# Designing a minibinder against a DUF6455 domain-containing protein

The target is a DUF6455 domain-containing protein from Rhodobacterales.

Target sequence: MKPMGSLTEHYWLVQRMAKALGCDTAQAVEEGRLDPQEWAEMVTRCRGCQVTCACRDWLARAELEEAPRAEAIGGCENALVFAEL

Starting binder: SKKDEEKQSPFDDPMLIIIIMLDLLDNGEDLQSFNFDDLDIPDNFDVKIFEKLSKIAIKALEKKFPDDKAKVESFKAFVARMKKYLKKKLKG

In silico complex, binder last:
């Protein structure tokens, strides 16, 4: 049995949150603003998040909007990282 | 467009794989017995991007764990095994 399901799930939640905030993670990696170890830490923090159900609902709403949102959902463990991307 | 998730960059699949490998390293998993078939590597996987990201990941580990040579060497070995797996799987 493989633990990768939760990791993969949260990897994509981080990507969805970045997109909702107008952050381009691929560009950040290319520009050296985000490296793979920092990426892995974001995913780990997201897997420990206490607001995951609310986060998915929040993202579903944000993704229907044309303008990026200014701040991550309250309680997001990666809010400071997103603010610096 | 039946999927809710959409790959937006050639970096996304290789980065996810790098992150999985880093997670396995951090959890003390038996890296030698890990079955790479469990990763479901797609046929269009960009091995060149994977190699680029793996080099960056190794440098980041060296910076974060300058006194833990065993961790860095374990990851390097795991990357080498993954490269051999990818060459065989994607070449045929």
């Amino acid at each position: 049995m493989k633990p990768m399901g939760s990791l993969t799930e949260h990897y994509w939640l981080v990507q969805r949150m970045a997109k909702a905030l107008g952050c381009d993670t691929a560009q950040a990696v290319e520009e050296g603003r985000l490296d793979p170890q920092e990426w892995a830490e974001m995913v780990t923090r997201c897997r420990g998040c206490q607001v995951t159900c609310a986060c998915r609902d929040w993202l579903a709403r944000a993704e229907l909007e044309e303008a990026p949102r200014a701040e991550a959902i309250g309680g997001c463990e990666n809010a400071l990282v997103f603010a610096e991307l | 467009s039946k999927k809710d998730e959409e790959k937006q960059s050639p970096f996304d699949d290789p980065m996810l794989i790098i992150i999985i490998m880093l997670d396995l390293l951090d959890n003390g998993e038996d890296l030698q017995s890990f079955n790479f078939d469990d990763l479901d590597i797609p046929d269009n996987f960009d091995v060149k991007i994977f190699e680029k990201l793996s080099k960056i990941a190794i440098k980041a580990l060296e910076k974060k764990f300058p006194d833990d040579k065993a961790k860095v060497e374990s990851f390097k070995a795991f990357v080498a095994r993954m490269k051999k797996y990818l060459k065989k799987k994607l070449k045929g």

All structures and binding outcomes here are predictions from modelled interfaces, not measurements.

## Trial 1

What happens with K2N, F11Y, I56K and K91G together? Binder Phe11 rests against target Glu30, and helix 2's Ile56 against target Pro36. The two lysines make no lasting contact.

Prediction: The modelled interaction gets stronger, and this variant becomes the template. Lys56 keeps Pro36, adds target Val29 and hydrogen-bonds to its backbone. Tyr11 only grazes target Thr8, while positions 2 and 91 stay uninvolved. The new bond may help, but no swap is tested alone.

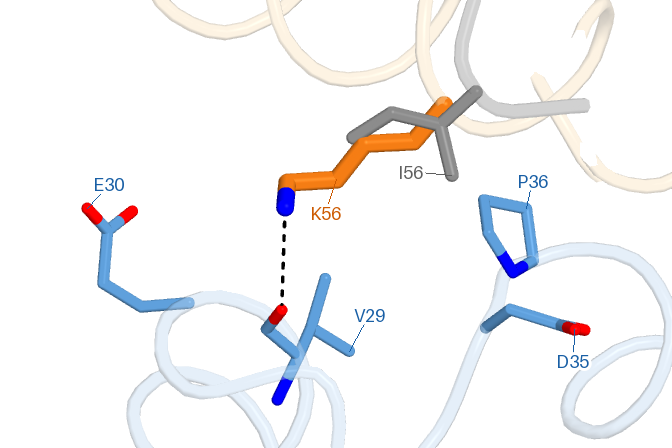
I56K near target Val29, Glu30, Asp35 and Pro36, with the old side chain gray, the new one orange and target residues blue. Dashes in these pictures mark polar contacts in a single prediction; a bond that most other predictions lack is treated as absent in the text.

## Trial 2

In binder helix 1, Asp23 touches target Leu7 and forms a salt bridge with Arg47. What does D23E do?

Prediction: The swap is predicted to be harmless, and the template stays. Glu23 keeps both contacts, suggesting that either length of acid can reach the arginine.

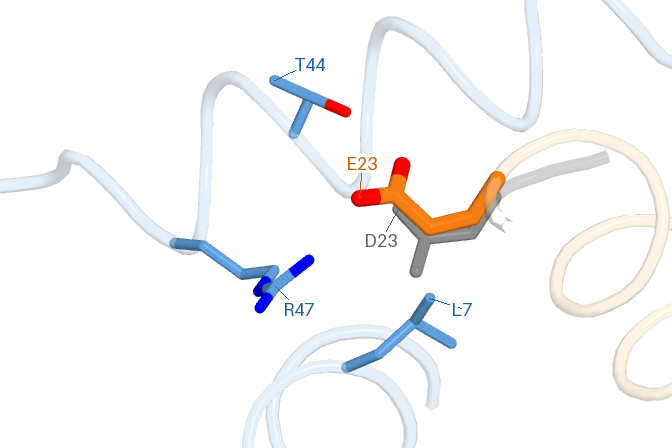
D23E with target Leu7, Thr44 and Arg47.

## Trial 3

How does the binder fare with L16M, I20R, L22F and A60L? Leu16 contacts target Thr8 and Tyr11, Ile20 brushes Leu7 and Thr8, Leu22 lies against Pro36 and Ala40, and Ala60 meets Asp35.

Prediction: Modelled binding weakens sharply, so the swaps are dropped. Met16 trades target Thr8 for Leu7, which Arg20 also contacts. Phe22 adds target Gln37 and Leu60 adds Pro36, but binder Lys56 stops packing against Val29. Crowding is plausible, though no single swap can be blamed.

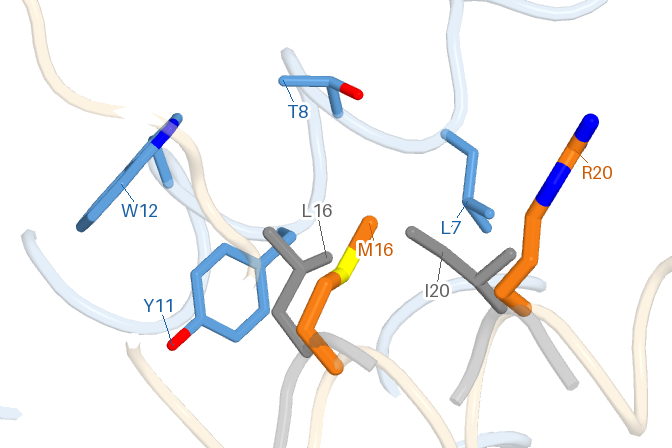
L16M and I20R with target Leu7, Thr8, Tyr11 and Trp12.

## Trial 4

Binder Met15 nestles among target Val29, Pro36 and Trp39. Leu22 covers Pro36 and Ala40, Asp23 meets Leu7 and Arg47, and Leu61 skims Gln37. What follows from M15L, L22Q, D23P and L61E?

Prediction: The set is predicted to be very harmful and is rejected. The model cannot place the binder reliably, so the new contacts are unknown. Proline removes the charge that pairs with Arg47 and may distort helix 1, but the other swaps could matter too.

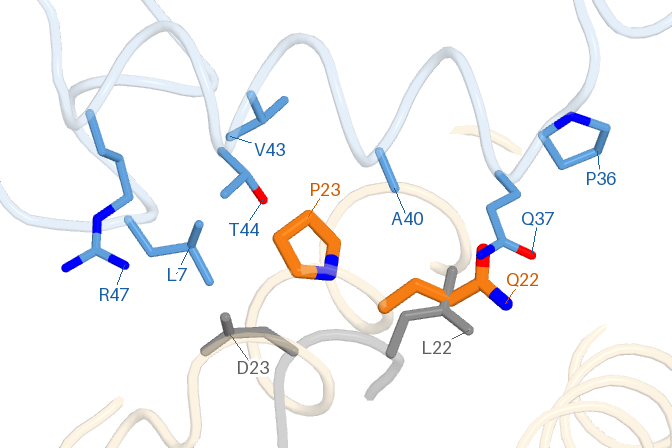
D23P and L22Q with target Leu7, Pro36, Gln37, Ala40 and Arg47.

## Trial 5

What about I19M, L22E, L53F and L61M? Binder Ile19 fits among target Leu7, Tyr11, Trp39, Ala40 and Val43, and Leu22 covers Pro36 and Ala40. Leu53 lightly touches Val29 and Pro36, as Leu61 does Gln37.

Prediction: Expected affinity falls steeply, and the template stands. Met19 and Met61 keep the old partners, and Phe53 settles against target Ala26, Val29 and Glu30. Glu22 hardly engages, and target Pro36 also loses binder Met15 and Ala57. A charge on this nonpolar patch is one possible cause.

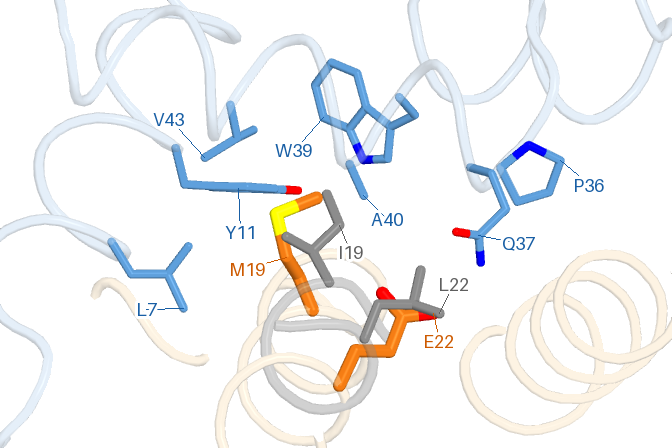
I19M and L22E with target Leu7, Tyr11, Pro36, Trp39, Ala40 and Val43.

## Trial 6

What does L22A do alone, at the binder leucine covering target Pro36 and Ala40?

Prediction: The modelled interaction gets much weaker, and Leu22 is retained. Ala22 loses both contacts and only brushes target Gln37. A methyl group seems too short to bury this hydrophobic patch.

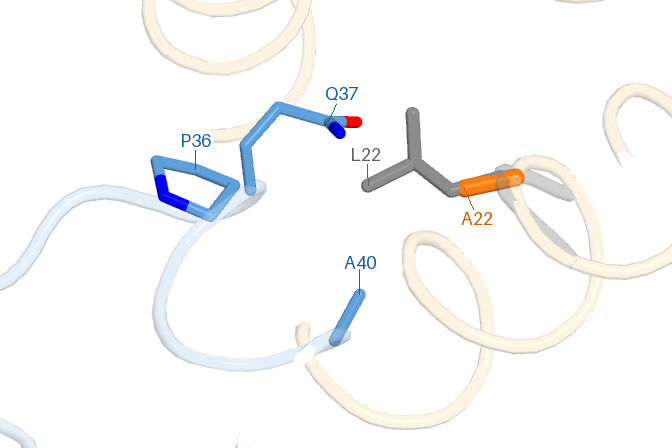
L22A with target Pro36, Gln37 and Ala40.

## Trial 7

Binder Met15, in helix 1, lies among target Val29, Pro36 and Trp39. How does M15W compare?

Prediction: This swap is expected to reduce affinity greatly and is discarded. Trp15 keeps those partners and touches target Tyr11, but binder Lys56 loses its packing against Val29. The rigid ring may fit less well than flexible methionine.

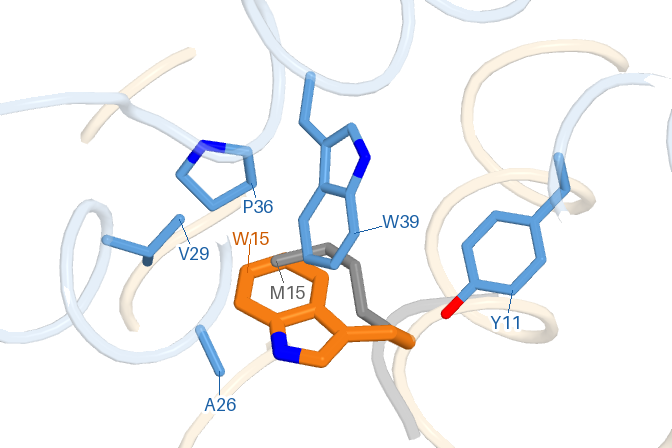
M15W with target Tyr11, Ala26, Val29, Pro36 and Trp39.

## Trial 8

In binder helix 2, Lys64 leans on target Gln37 and forms a salt bridge with Glu41. What is the effect of K64H?

Prediction: The swap is expected to enhance affinity and joins the template. His64 gives up the salt bridge but hydrogen-bonds to target Asp35 and lies against Gln37 and Glu38. Binder Phe65 now meets Gln37 too. The compact polar ring probably suits this acidic edge better than a long, mobile lysine.

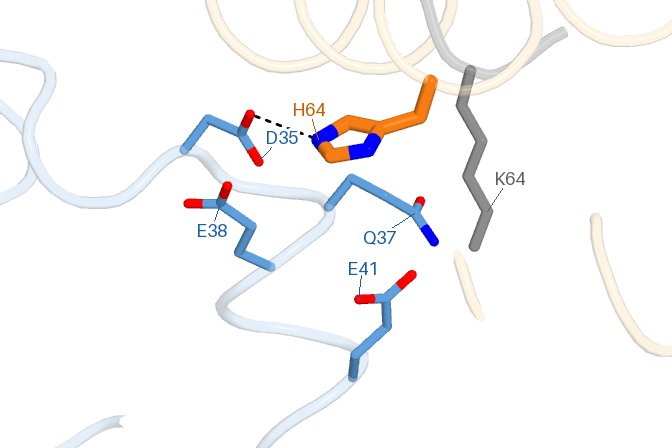
K64H with target Asp35, Gln37, Glu38 and Glu41.

## Trial 9

Binder Asp13, in helix 1, only grazes target Trp12. What does D13V change?

Prediction: Modelled binding holds about level, so the swap is not kept. Val13 and binder Leu16 now both rest against Trp12, but covering more of this ring apparently adds little.

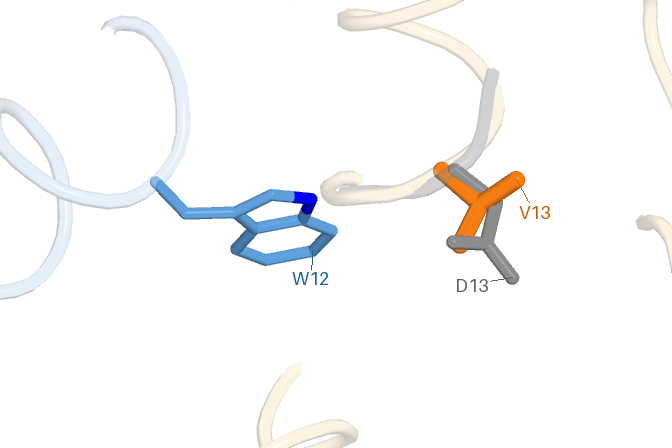
D13V with target Trp12.

## Trial 10

What results from D4E, A57P, L61H and F65L? Binder Asp4 skims target Arg16, and Ala57 sits against Pro36. Leu61 brushes Gln37, which Phe65 contacts more fully.

Prediction: Together they are predicted to be very harmful, and none is adopted. The binder shifts position. Pro57 and His61 keep the old contacts, but Glu4 and Leu65 disengage, Lys56 loses target Val29 and Ala60 loses target Asp35. Proline may disturb helix 2, though its effect is not isolated.

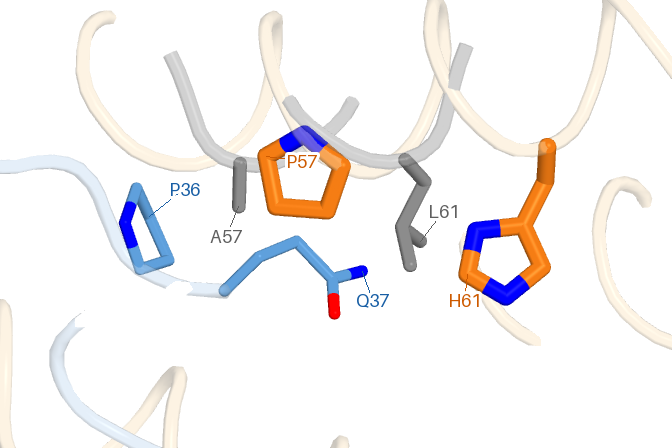
A57P and L61H with target Pro36 and Gln37.

## Trial 11

Binder Met15 contacts target Tyr11, Val29, Pro36 and Trp39. Leu53 skims Val29 and Pro36, Lys56 lies against both and bonds to Val29's backbone, and Ala60 meets Asp35. How do M15F, L53Y, K56I and A60K fare?

Prediction: Computed binding is far weaker, leaving the template unchanged. No dependable arrangement of the complex emerges. Isoleucine cannot make lysine's side-chain hydrogen bond, and the larger residues may crowd the interface, but these effects cannot be separated.

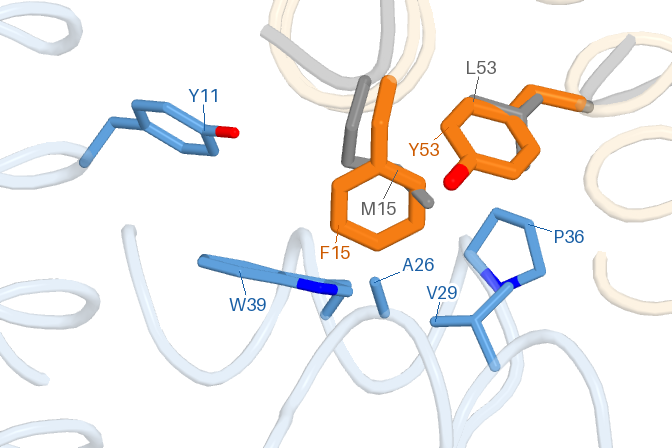
M15F and L53Y, laid onto the template's pose, with target Tyr11, Ala26, Val29, Pro36 and Trp39.

## Trial 12

What does L22I do to the binder's contact with target Pro36 and Ala40?

Prediction: Expected affinity is essentially unchanged, and leucine stays. Ile22 covers both residues. Unlike alanine, it matches leucine in size, which probably explains the tolerance.

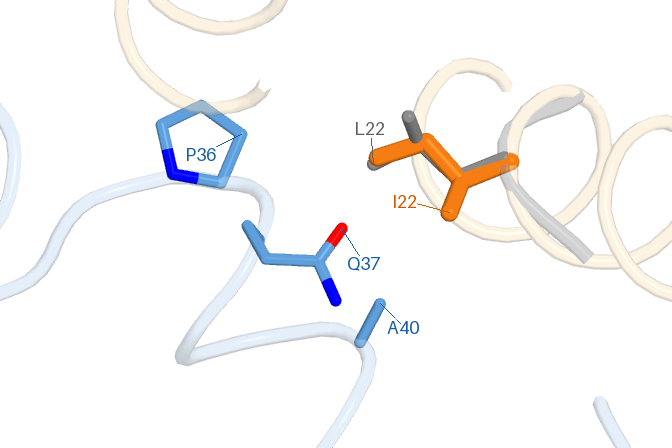
L22I with target Pro36, Gln37 and Ala40.

## Trial 13

Binder Leu53, in helix 2, lightly touches target Val29 and Pro36. What happens with L53M?

Prediction: The modelled interaction gets weaker, so the swap is set aside. Met53 presses against target Val29, which loses its packing with binder Met15 and its hydrogen bond from binder Lys56. The new contact seems to displace more useful ones.

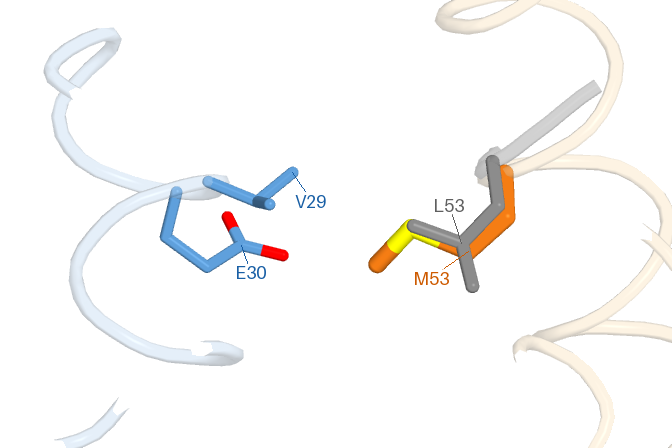
L53M with target Val29 and Glu30.

## Trial 14

Binder Ala60, in helix 2, sits against target Asp35. What is the effect of A60H?

Prediction: A large drop in affinity is expected, and Ala60 stays. His60 hydrogen-bonds to Asp35 and touches target Gln37, while binder His64 loses those very contacts. Binder Lys56 also loses its bond to target Val29. The larger residue appears to compete with its neighbours.

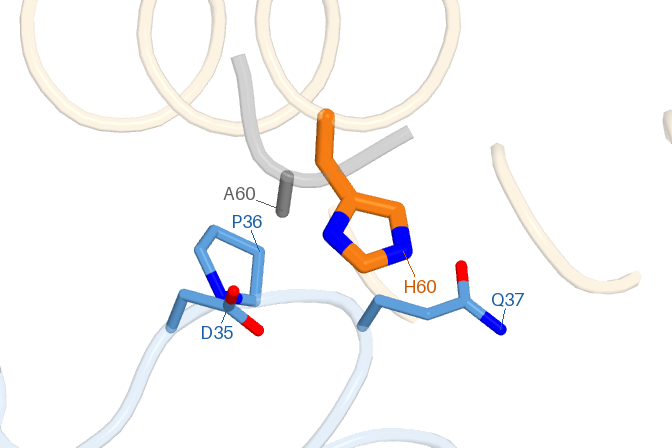
A60H with target Asp35, Pro36 and Gln37.

## Trial 15

Binder Lys52, in helix 2, forms a salt bridge with target Glu30. How does K52R compare?

Prediction: The modelled interaction scarcely changes, and the template keeps lysine. Arg52 makes the same bridge, suggesting that either positive side chain serves.

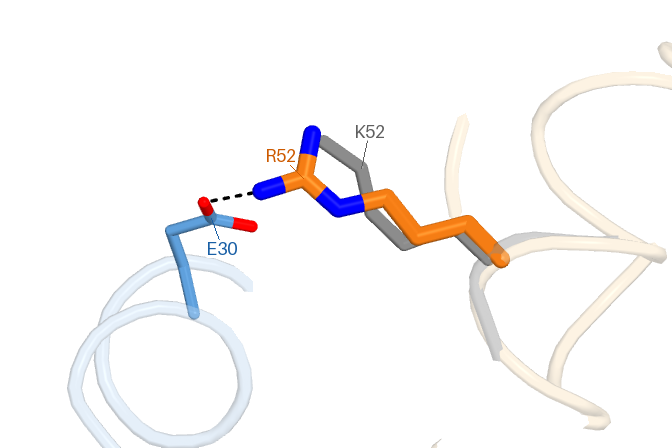
K52R with target Glu30.

## Trial 16

Binder Ile18, in helix 1, just brushes target Pro36. What does I18F do?

Prediction: The swap is predicted to be severely harmful and is rejected. Phe18 makes no lasting target contact. The contacts do not explain so large a loss, though the ring might upset the binder's own packing.

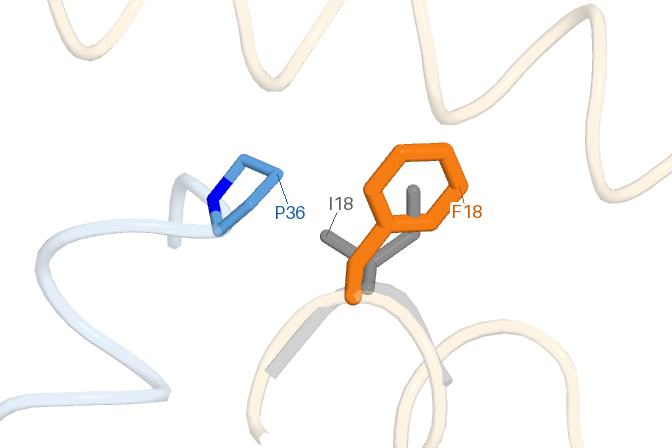
I18F with target Pro36.

## Trial 17

What follows from D4E, E6L, D26E and A57L? Binder Asp4 grazes target Arg16, Glu6 forms a salt bridge with Lys19, Asp26 skims Gln37, and Ala57 sits against Pro36.

Prediction: The set is expected to reduce affinity and is not kept. Glu4 and Glu26 disengage, and Leu6 cannot form the salt bridge. Leu57 adds target Gln37 and binder Tyr11 gains target Glu30, but binder Met15 and Leu22 lose their packing on target Val29 and Pro36, respectively. Binder Lys56 loses its hydrogen bond. Lost charge pairing and extra bulk could both contribute.

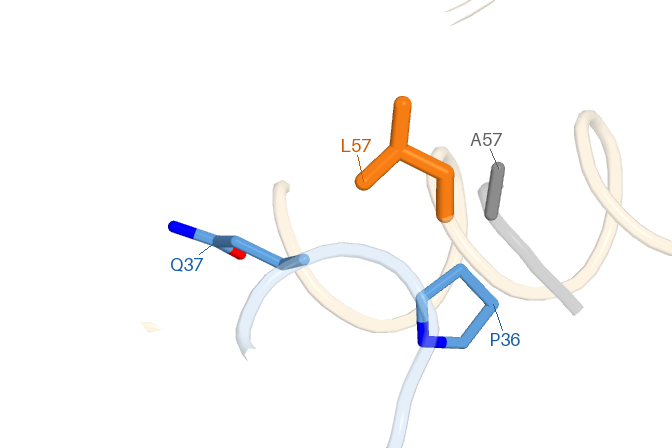
A57L with target Pro36 and Gln37.

## What the target wants

The best design comes from trial 8 and carries K2N, F11Y, I56K, K64H and K91G. Its interface is confidently modelled, and its predicted binding is far stronger than the starting binder's.

Final binder: SNKDEEKQSPYDDPMLIIIIMLDLLDNGEDLQSFNFDDLDIPDNFDVKIFEKLSKKAIKALEKHFPDDKAKVESFKAFVARMKKYLKKKLGG

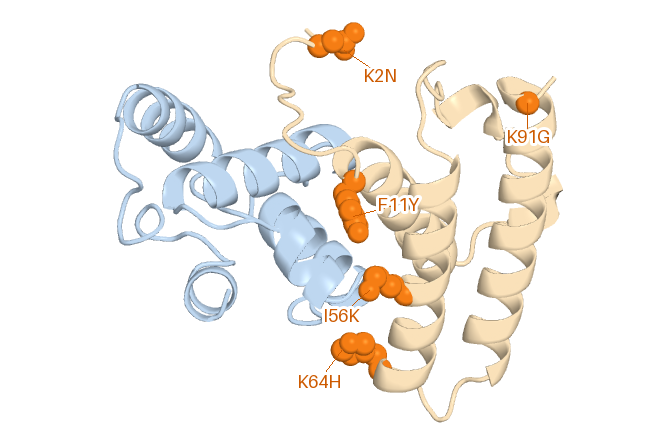
The final complex, with the target pale blue, the binder pale orange and side chains that differ from the start as orange spheres.

The predictions favor a hydrophobic, non-aromatic face on binder helix 1. Met15 and Ile19 fit against target Tyr11, Trp39 and their neighbours, with Leu16 alongside. Position 22 needs leucine or isoleucine over target Pro36 and Ala40.

Polar partners surround this face. The predictions accept either acid at binder position 23 for target Arg47, and lysine or arginine at 52 for target Glu30. Binder Glu6, Tyr11 and Asp12 bond to target Lys19, Glu30 and Gln15, respectively, though none is tested alone.

On helix 2, the predictions favor His64 bonding to target Asp35, with small Ala60 leaving it room. They also appear to favor Lys56 reaching target Val29, a contact eroded in many weaker variants.

They argue against shrinking position 22, placing large rings at 15, 18 or 60, and putting methionine at 53. Helix prolines and a larger residue at 57 look risky, but appear only in combinations. A new contact seems to be a poor trade when it displaces those already holding the interface.